The most distinctive feature of this site is a methionine on a strand of the target, a greasy side chain with polar and charged residues close by. The target is a YbaY family lipoprotein from Providencia, and the binder is a 76-residue minibinder. Nothing here was tested in a laboratory: the structures and the effects alike are computed predictions.

Target sequence: MSYFTHTPAYNINGNIYSHSYDIPENSTITLSLTSIQQNENNAKSNLDYSFKTKSAGRSIAFTVALPEEFQSKRYTLGMSARIEKDGELIMMSNKLSPIPENMSEVVLLL

Starting binder sequence: SEEEEEKLKQFLIKQYRKFSRRVRKAIKEGDDKEVKALVDDFKEKLGEYENDPLAQEFLRFMRIFVYNMYKEYLEQ

Computed backbone of the complex, before any changes:
């Protein structure tokens, strides 16, 4: 049991904000974590997290776990978001948002 | 520039939406040759932007989408 305990500081917390339009209810949000291994020709890895909206809104809070293999300080981390409704892409962030060292207050702008 | 990035984003969203609609239909109909043709066409369109990180994300979206659609229809 004790060997499987990890530090709780490895959750990524943030908000998705839409500037112009509500994010519709019953939409699928996919957060894409991009990790770049700095000392191996900048090798890039992606990990997706998906969840659905229950109501329309401009702001959605999220918390996702950072996998243990990416908790090394050898990685540069960024995150993006895309929104799909009825199987179609309707919104996405323009670019990767950097994830700060404390992994809190990440802002994803649609 | 930010304006050019936004124009590319909107173009890629439009191309991806066309692609995904057509692939969904083709997989429902069991038309694997059409799926391959649609994948090849989407890759060709994105090839004009091969060095752009956003275009690379859309290629990844395409691969995941096709895999998930086949998985969905095979598991029924």
């Amino acid at each position: 049991m004790s060997y499987f305990t990890h530090t709780p500081a490895y959750n990524i917390n943030g908000n998705i904000y839409s500037h112009s339009y509500d994010i519709p209810e019953n939409s699928t949000i996919t957060l894409s974590l991009t990790s770049i291994q700095q000392n191996e020709n900048n090798a890039k890895s992606n990990l997706d997290y998906s969840f659905k909206t229950k109501s329309a809104g401009r702001s959605i809070a999220f918390t996702v776990a950072l996998p243990e293999e990416f908790q090394s300080k050898r990685y540069t981390l960024g995150m993006s978001a895309r929104i799909e409704k009825d199987g179609e892409l309707i919104m996405m962030s323009n670019k990767l948002s950097p994830i700060p060292e404390n992994m809190s207050e990440v802002v994803l702008l649609l | 520039s930010e304006e050019e990035e936004e124009k590319l984003k909107q173009f890629l969203i439009k191309q991806y939406r066309k692609f995904s609609r057509r692939v969904r239909k083709a997989i429902k109909e069991g038309d694997d040759k059409e799926v391959k043709a649609l994948v090849d066409d989407f890759k060709e369109k994105l090839g004009e932007y091969e060095n752009d990180p956003l275009a690379q994300e859309f290629l990844r979206f395409m691969r995941i989408f096709v895999y998930n659609m086949y998985k969905e229809y095979l598991e029924q």

The methionine is the target's Met92. Near it lie the target's Leu89, also greasy, the polar Ser93 and Asn94, the acids Asp48, Glu84 and Glu88, and the basic Arg82 and Lys95. The starting binder meets this surface with its first and third helices. Each trial below makes one or two substitutions in the running best, which at the outset is the starting design. Try to answer each question before reading its result.

Trial 1. Characterise the effect of tyrosine 16 to alanine, on the binder's first helix, on binding to the target.

Result: Binding is predicted to suffer, and the starting design remains the running best. Tyr16 lies against the target's Leu89. With Ala16 the prediction no longer settles on a dependable placement for the binder. A likely reason is size: alanine is too small to replace the broad aromatic ring that covers Leu89.

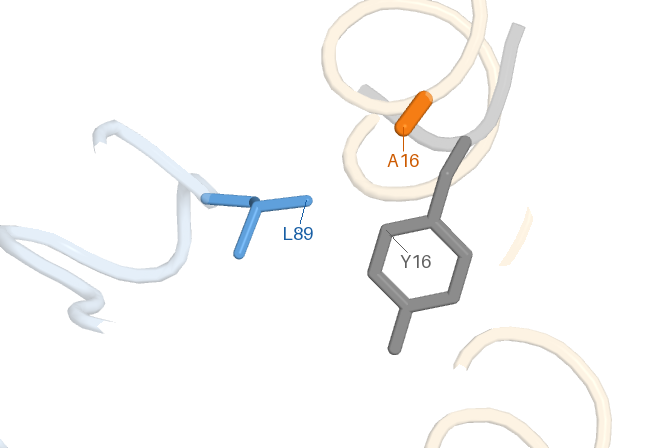
Tyrosine 16 to alanine beside the target's Leu89, with the old side chain in gray, the new one in orange and the target in blue. The close-ups each come from a single predicted structure, whose polar contacts are dashed; the description keeps to bonds found in a majority of the models.

Trial 2. Would arginine 24 to leucine, further along the first helix, leave the binder binding the target any differently from the running best?

Result: Yes, more weakly, by prediction, so the substitution is not kept. Arg24 only grazes the target's Gly87 here, yet with Leu24 the predicted placement becomes unreliable. So slight a contact does not explain the loss. One tentative inference is that a positive charge is useful near the target's acidic Glu88, and leucine has none.

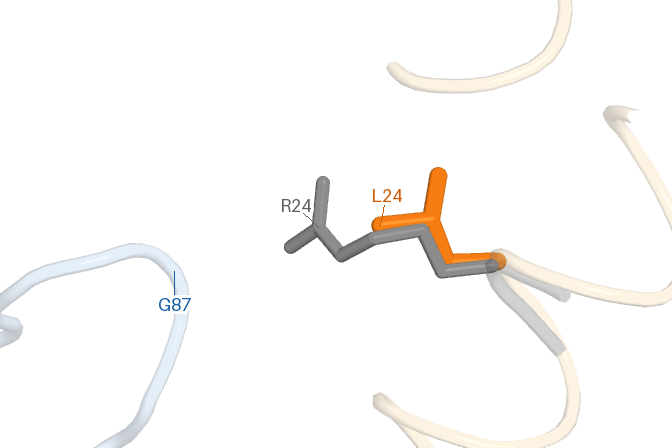
Arginine 24 to leucine near the target's Gly87, with the variant laid onto the earlier design's pose.

Trial 3. Is lysine 9 to histidine, near the start of the first helix, likely to make the binder stickier toward the target?

Result: No, its stickiness is likely unchanged, and the running best stays as it was. Lys9 rests on the target's Met92 and Asn94 and hydrogen-bonds to Asn94 and to the backbone of Met92. His9 keeps the bond to the Met92 backbone, adds one to the backbone of Ser93, and lies against Ser93 and Asn94. Elsewhere, the binder's Arg17 loses its salt bridge with the target's Glu88. Both side chains are polar, which probably helps them suit this polar edge.

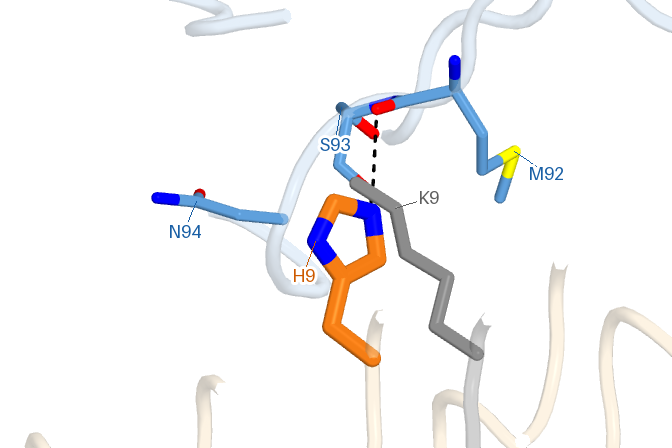
Lysine 9 to histidine beside the target's Met92, Ser93 and Asn94.

Trial 4. Characterise the effect of phenylalanine 61 to tyrosine together with tyrosine 67 to lysine, both on the third helix, on binding to the target.

Result: Binding is predicted to improve by a large margin, and this double variant becomes the running best. Phe61 sits against the target's Arg82 and Met92. Tyr61 stays there and adds a hydrogen bond to the backbone of Ala81, plausibly because tyrosine is an aromatic ring with a polar hydroxyl. Position 67 has no lasting contact with the target before or after. Nearby, the binder's Glu57 gains a hydrogen bond to the target's Ser80. The two substitutions came together, so the gain cannot be assigned to either.

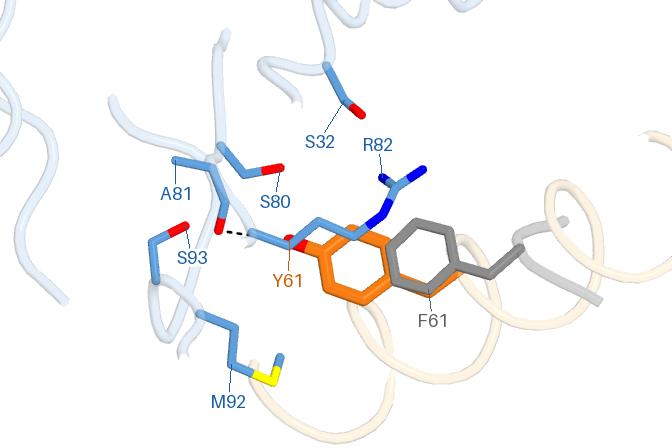
Phenylalanine 61 to tyrosine among the target's Ser32, Ser80, Ala81, Arg82, Met92 and Ser93.

Trial 5. Would arginine 17 to histidine, on the first helix, leave the binder binding the target any differently from the running best?

Result: Yes, more strongly, by prediction, and His17 is carried forward. Arg17 hydrogen-bonds to the backbone of the target's Leu89, while His17 merely brushes Leu89, so the gain does not come from its own contacts. The whole binder moves a little instead. The binder's Tyr16 now bonds with and leans on the target's Glu88, and its Glu5 reaches Lys95, although Lys9 loses two hydrogen bonds. Histidine's smaller size may be what allows this rearrangement.

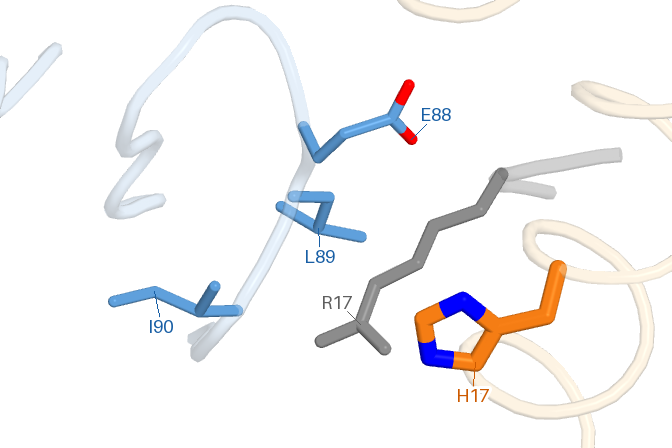
Arginine 17 to histidine near the target's Glu88, Leu89 and Ile90.

Trial 6. Is arginine 60 to methionine, on the third helix, likely to make the binder stickier toward the target?

Result: No, it is likely much less sticky, and the running best is unchanged. Arg60 hydrogen-bonds to the target's Ser32, lies on Asn46 and forms a salt bridge with Asp48, despite having the like-charged Arg82 close by. With Met60 no trustworthy placement is predicted. Methionine is uncharged and cannot replace the salt bridge, which probably accounts for much of the loss.

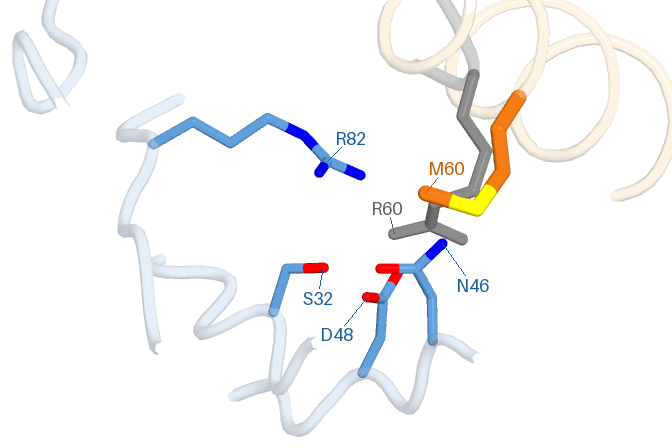
Arginine 60 to methionine among the target's Ser32, Asn46, Asp48 and Arg82.

Trial 7. Characterise the effect of lysine 9 to leucine on binding to the target.

Result: Binding is predicted to suffer badly, and Lys9 stays. In the running best, Lys9 lies across the target's Met92, Ser93 and Asn94. With Leu9 the binder's position can no longer be predicted with confidence. Histidine was tolerated here in the starting design, so the likely difference is polarity: leucine offers only a greasy surface to Ser93 and Asn94.

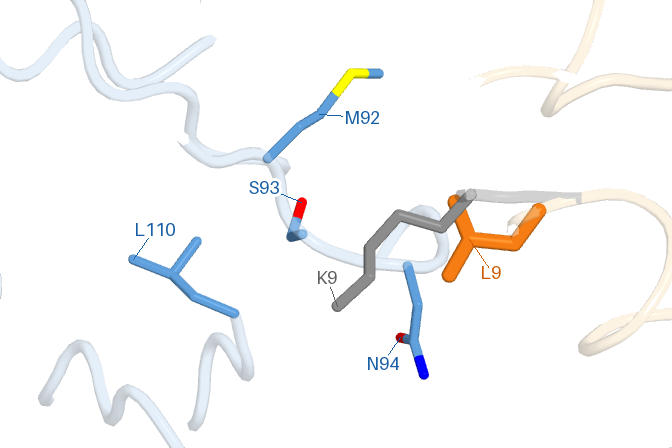
Lysine 9 to leucine near the target's Met92, Ser93, Asn94 and Leu110.

Trial 8. Would leucine 12 to asparagine, on the first helix, leave the binder binding the target any differently from the running best?

Result: Yes, far more weakly, by prediction, and the substitution is dropped. Leu12 rests against the target's Met92, greasy side chain to greasy side chain. Asn12 leaves the predicted placement uncertain. The simplest inference is that a polar side chain is a poor partner for Met92.

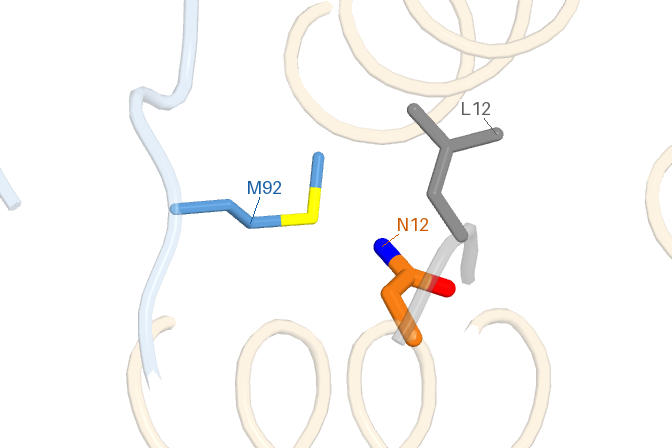
Leucine 12 to asparagine beside the target's Met92.

Trial 9. Is tyrosine 16 to leucine likely to make the binder stickier toward the target?

Result: No, it is likely much less sticky, so Tyr16 is retained. Tyr16 hydrogen-bonds to the target's Glu88 and to the backbone of Leu89, and covers both residues. Leu16 only skims Leu89. The binder's Lys9 and His17 pick up hydrogen bonds, but Glu5 and Ile13 lose contacts. Leucine is greasy but has no hydroxyl and no ring, which plausibly explains why it cannot stand in for tyrosine.

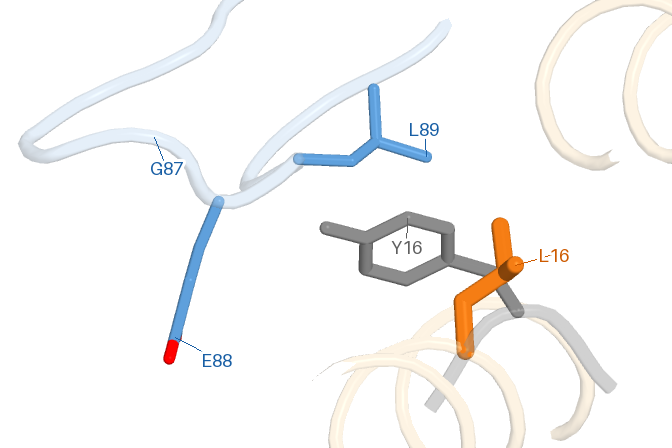
Tyrosine 16 to leucine near the target's Gly87, Glu88 and Leu89.

Trial 10. Characterise the effect of histidine 17 to phenylalanine on binding to the target.

Result: Binding is predicted to suffer badly, and His17 remains. Both His17 and Phe17 make only marginal contact with the target's Leu89. The one recorded loss is next door, where the binder's Tyr16 no longer leans on Glu88. That seems too little to explain so large a drop, though phenylalanine's greasier, bulkier ring may suit this charged neighborhood poorly.

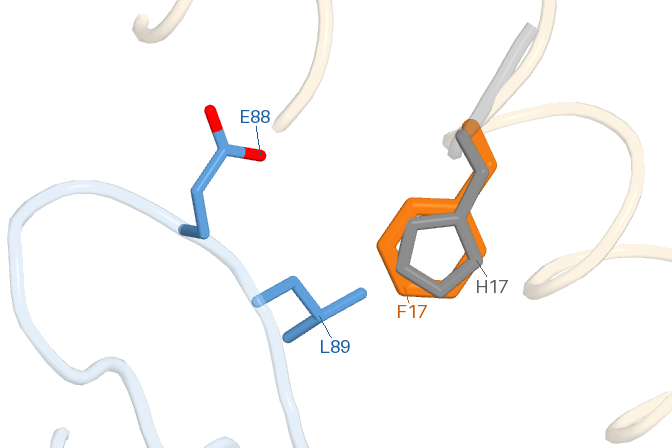
Histidine 17 to phenylalanine near the target's Glu88 and Leu89.

Trial 11. Would glutamate 57 to serine together with arginine 60 to lysine, both on the third helix, leave the binder binding the target any differently from the running best?

Result: Yes, far more weakly, by prediction, and neither substitution is kept. Glu57 hydrogen-bonds to the target's Ser32 and Asn46 and pairs with Arg82, while Arg60 pairs with Asp48 and bonds to Ser32. With both replaced, no dependable placement is found. Serine has no charge to offer Arg82, a probable part of the loss, but the trial cannot separate the two positions.

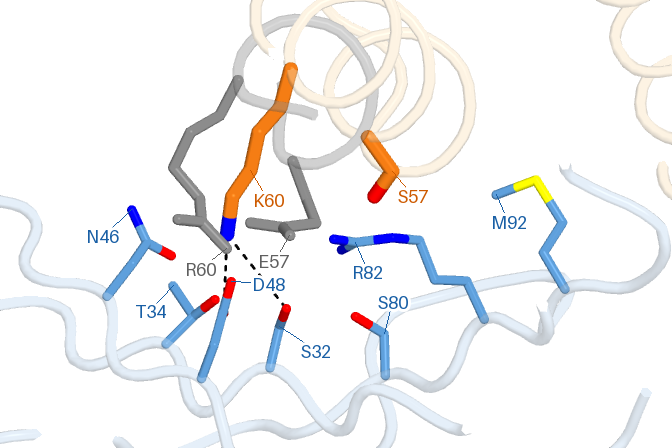
Glutamate 57 to serine and arginine 60 to lysine, with the target's Ser32, Thr34, Asn46, Asp48, Ser80, Arg82 and Met92.

Trial 12. Is asparagine 68 to arginine, on the third helix, likely to make the binder stickier toward the target?

Result: Yes, it is likely stickier, and Arg68 joins the running best. Asn68 has no lasting contact with the target. Arg68 forms a salt bridge with the target's Glu84 and a hydrogen bond to the backbone of Gly87. The likely reason is charge: a long, positive side chain meets an acid that asparagine leaves unpaired.

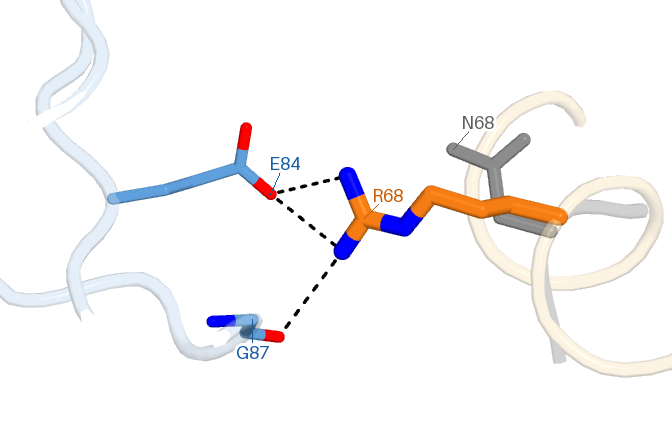
Asparagine 68 to arginine beside the target's Glu84 and Gly87.

Trial 13. Characterise the effect of histidine 17 to arginine together with leucine 54 to valine, the latter on the third helix, on binding to the target.

Result: Binding is predicted to suffer badly, and the running best is untouched. Arg17 gains a salt bridge with the target's Glu88 and a hydrogen bond to the backbone of Leu89. Val54 still lies against Asn94 but gives up Met92 and Lys95, as might be expected of a smaller side chain. The binder also moves, and its Tyr16 loses the bond to Glu88. The new salt bridge evidently does not make up for the rest, but the two substitutions cannot be judged separately here.

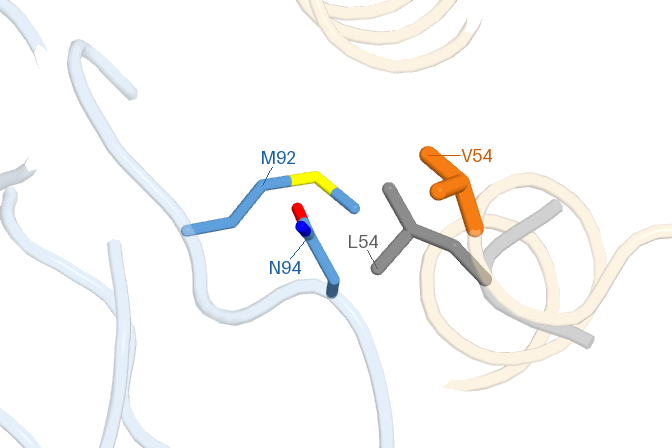
Leucine 54 to valine near the target's Met92 and Asn94, with the old binder laid onto the new pose.

Trial 14. Would arginine 24 to glutamate together with glutamate 57 to lysine leave the binder binding the target any differently from the running best?

Result: Yes, far more weakly, by prediction, and both are rejected. In the running best, Arg24 pairs with the target's Glu88 and bonds to the backbone of Gly87, while Glu57 pairs with Arg82. Each substitution reverses a charge, so like would face like in both places. That probably explains why no reliable placement is predicted, though the share of each is unknown.

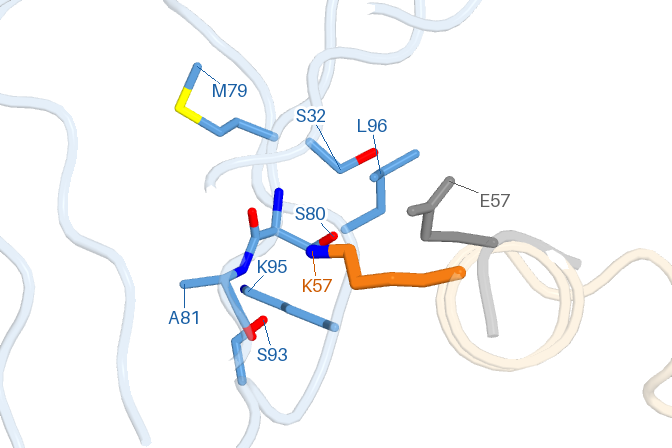
Glutamate 57 to lysine near the target's Ser32, Met79, Ser80, Ala81, Ser93, Lys95 and Leu96, with the variant laid onto the earlier design's pose.

Trial 15. Is leucine 54 to valine, on its own, likely to make the binder stickier toward the target?

Result: No, it is likely less sticky, and Leu54 stays. Leu54 covers the target's Met92, Asn94 and Lys95, whereas Val54 keeps only Lys95. The binder's Glu57 also stops resting on Ser32. Valine is just as greasy in kind but smaller, so lost reach is the likely cause.

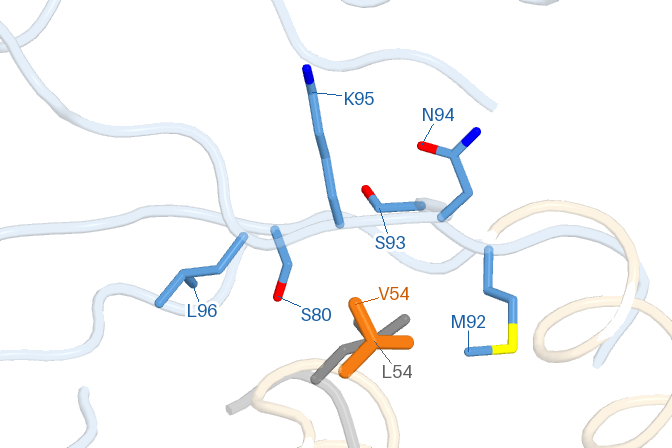
Leucine 54 to valine among the target's Ser80, Met92, Ser93, Asn94, Lys95 and Leu96.

Trial 16. Characterise the effect of lysine 45 to isoleucine, on the binder's second helix, on binding to the target.

Result: Binding is predicted to be essentially unaltered, and the running best keeps Lys45. Neither side chain has a lasting contact with the target. The position lies away from the interface, which probably explains why even a change from charged to greasy matters so little.

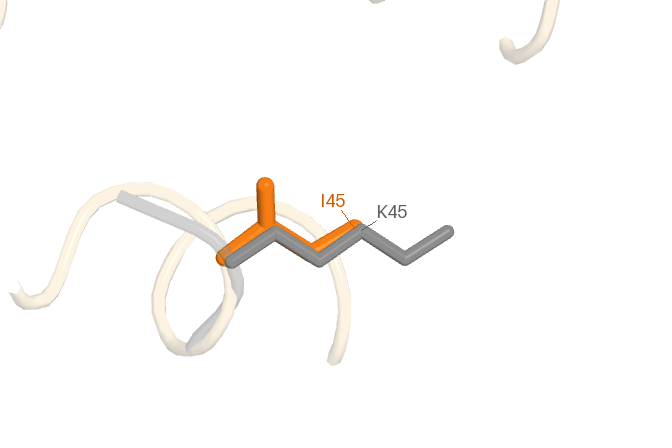
Lysine 45 to isoleucine, with no target residue close enough to be drawn.

Trial 17. Would arginine 60 to methionine, now alongside Arg68, leave the binder binding the target any differently from the running best?

Result: Yes, more weakly, by prediction, so Arg60 stays. This time the binder keeps its predicted place. Met60 still lies on the target's Asn46, but the hydrogen bond to Ser32 and the salt bridge with Asp48 are gone, and the binder's Glu57 loses its bond to Asn46. As before, the missing positive charge is the likely reason.

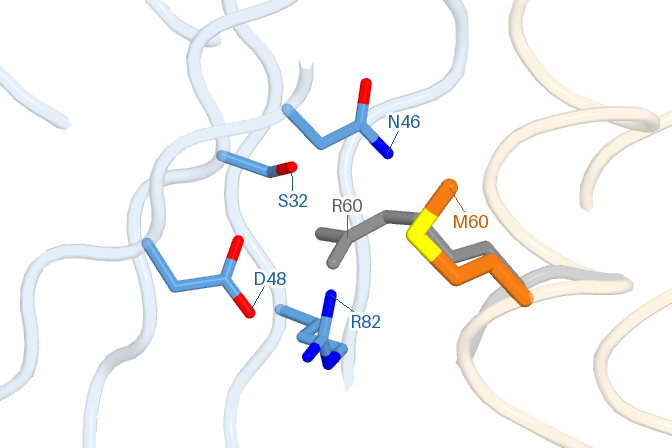
Arginine 60 to methionine, in the design carrying Arg68, with the target's Ser32, Asn46, Asp48 and Arg82.

Trial 18. Is isoleucine 64 to glutamate, on the third helix, likely to make the binder stickier toward the target?

Result: No, it is likely less sticky, and the substitution is not adopted. Ile64 makes slight contact with the target's Asp48 and Arg82, and Glu64 makes none that lasts. The binder's Tyr16 also loses its bonds to Glu88 and the Leu89 backbone, which the contacts at position 64 do not explain. A negative charge near Asp48 may be unwelcome, but that is only a tentative inference.

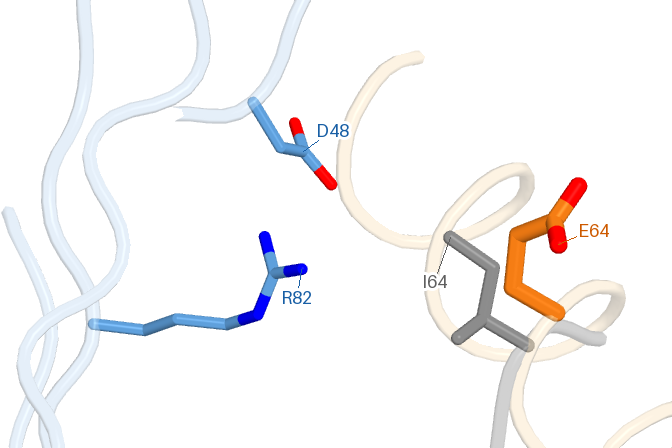
Isoleucine 64 to glutamate near the target's Asp48 and Arg82.

The overall best is therefore the design from trial 12: the starting binder with Tyr61, Lys67, His17 and Arg68. It is predicted to bind far better than the starting design.

Final binder sequence: SEEEEEKLKQFLIKQYHKFSRRVRKAIKEGDDKEVKALVDDFKEKLGEYENDPLAQEFLRYMRIFVKRMYKEYLEQ

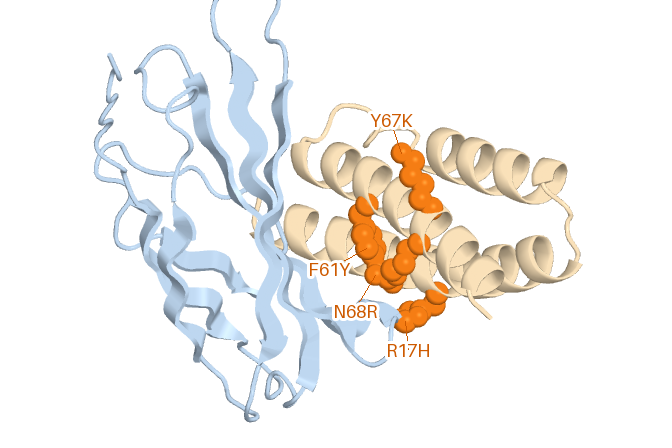
The whole final complex, with the target in pale blue, the binder in pale orange and the side chains that differ from the start as orange spheres.

What does this target want from a binder? Around Met92 and Leu89, the predictions favor greasy side chains large enough to cover them. Leucine suits positions 12 and 54; asparagine at 12 and the shorter valine at 54 are both predicted to cost binding. Position 16 favors tyrosine, whose ring and hydroxyl together do what neither alanine nor leucine manages. Beside Ser93 and Asn94, position 9 favors a polar side chain: lysine and histidine scored alike in the starting design, while leucine fared far worse in a later one.

Around this greasy center, the predictions favor matched charges. Arg60 faces Asp48, and methionine falls short there in both designs tried. Arg68 faces Glu84 and is a clear predicted gain by itself. Arg24 belongs near Glu88, since leucine is predicted to weaken binding. Glu57 appears to suit Arg82, but it was only ever changed along with another residue, so its own weight is uncertain.

Some lessons carry more doubt. Tyr61 looks favorable, but it arrived with Lys67. Position 17 favors histidine over arginine and phenylalanine, for reasons its own contacts do not show. Position 45 appears free to vary. Above all, the predictions advise against shortening the side chains that cover Met92, putting greasy ones where charges pair, or setting like charges face to face.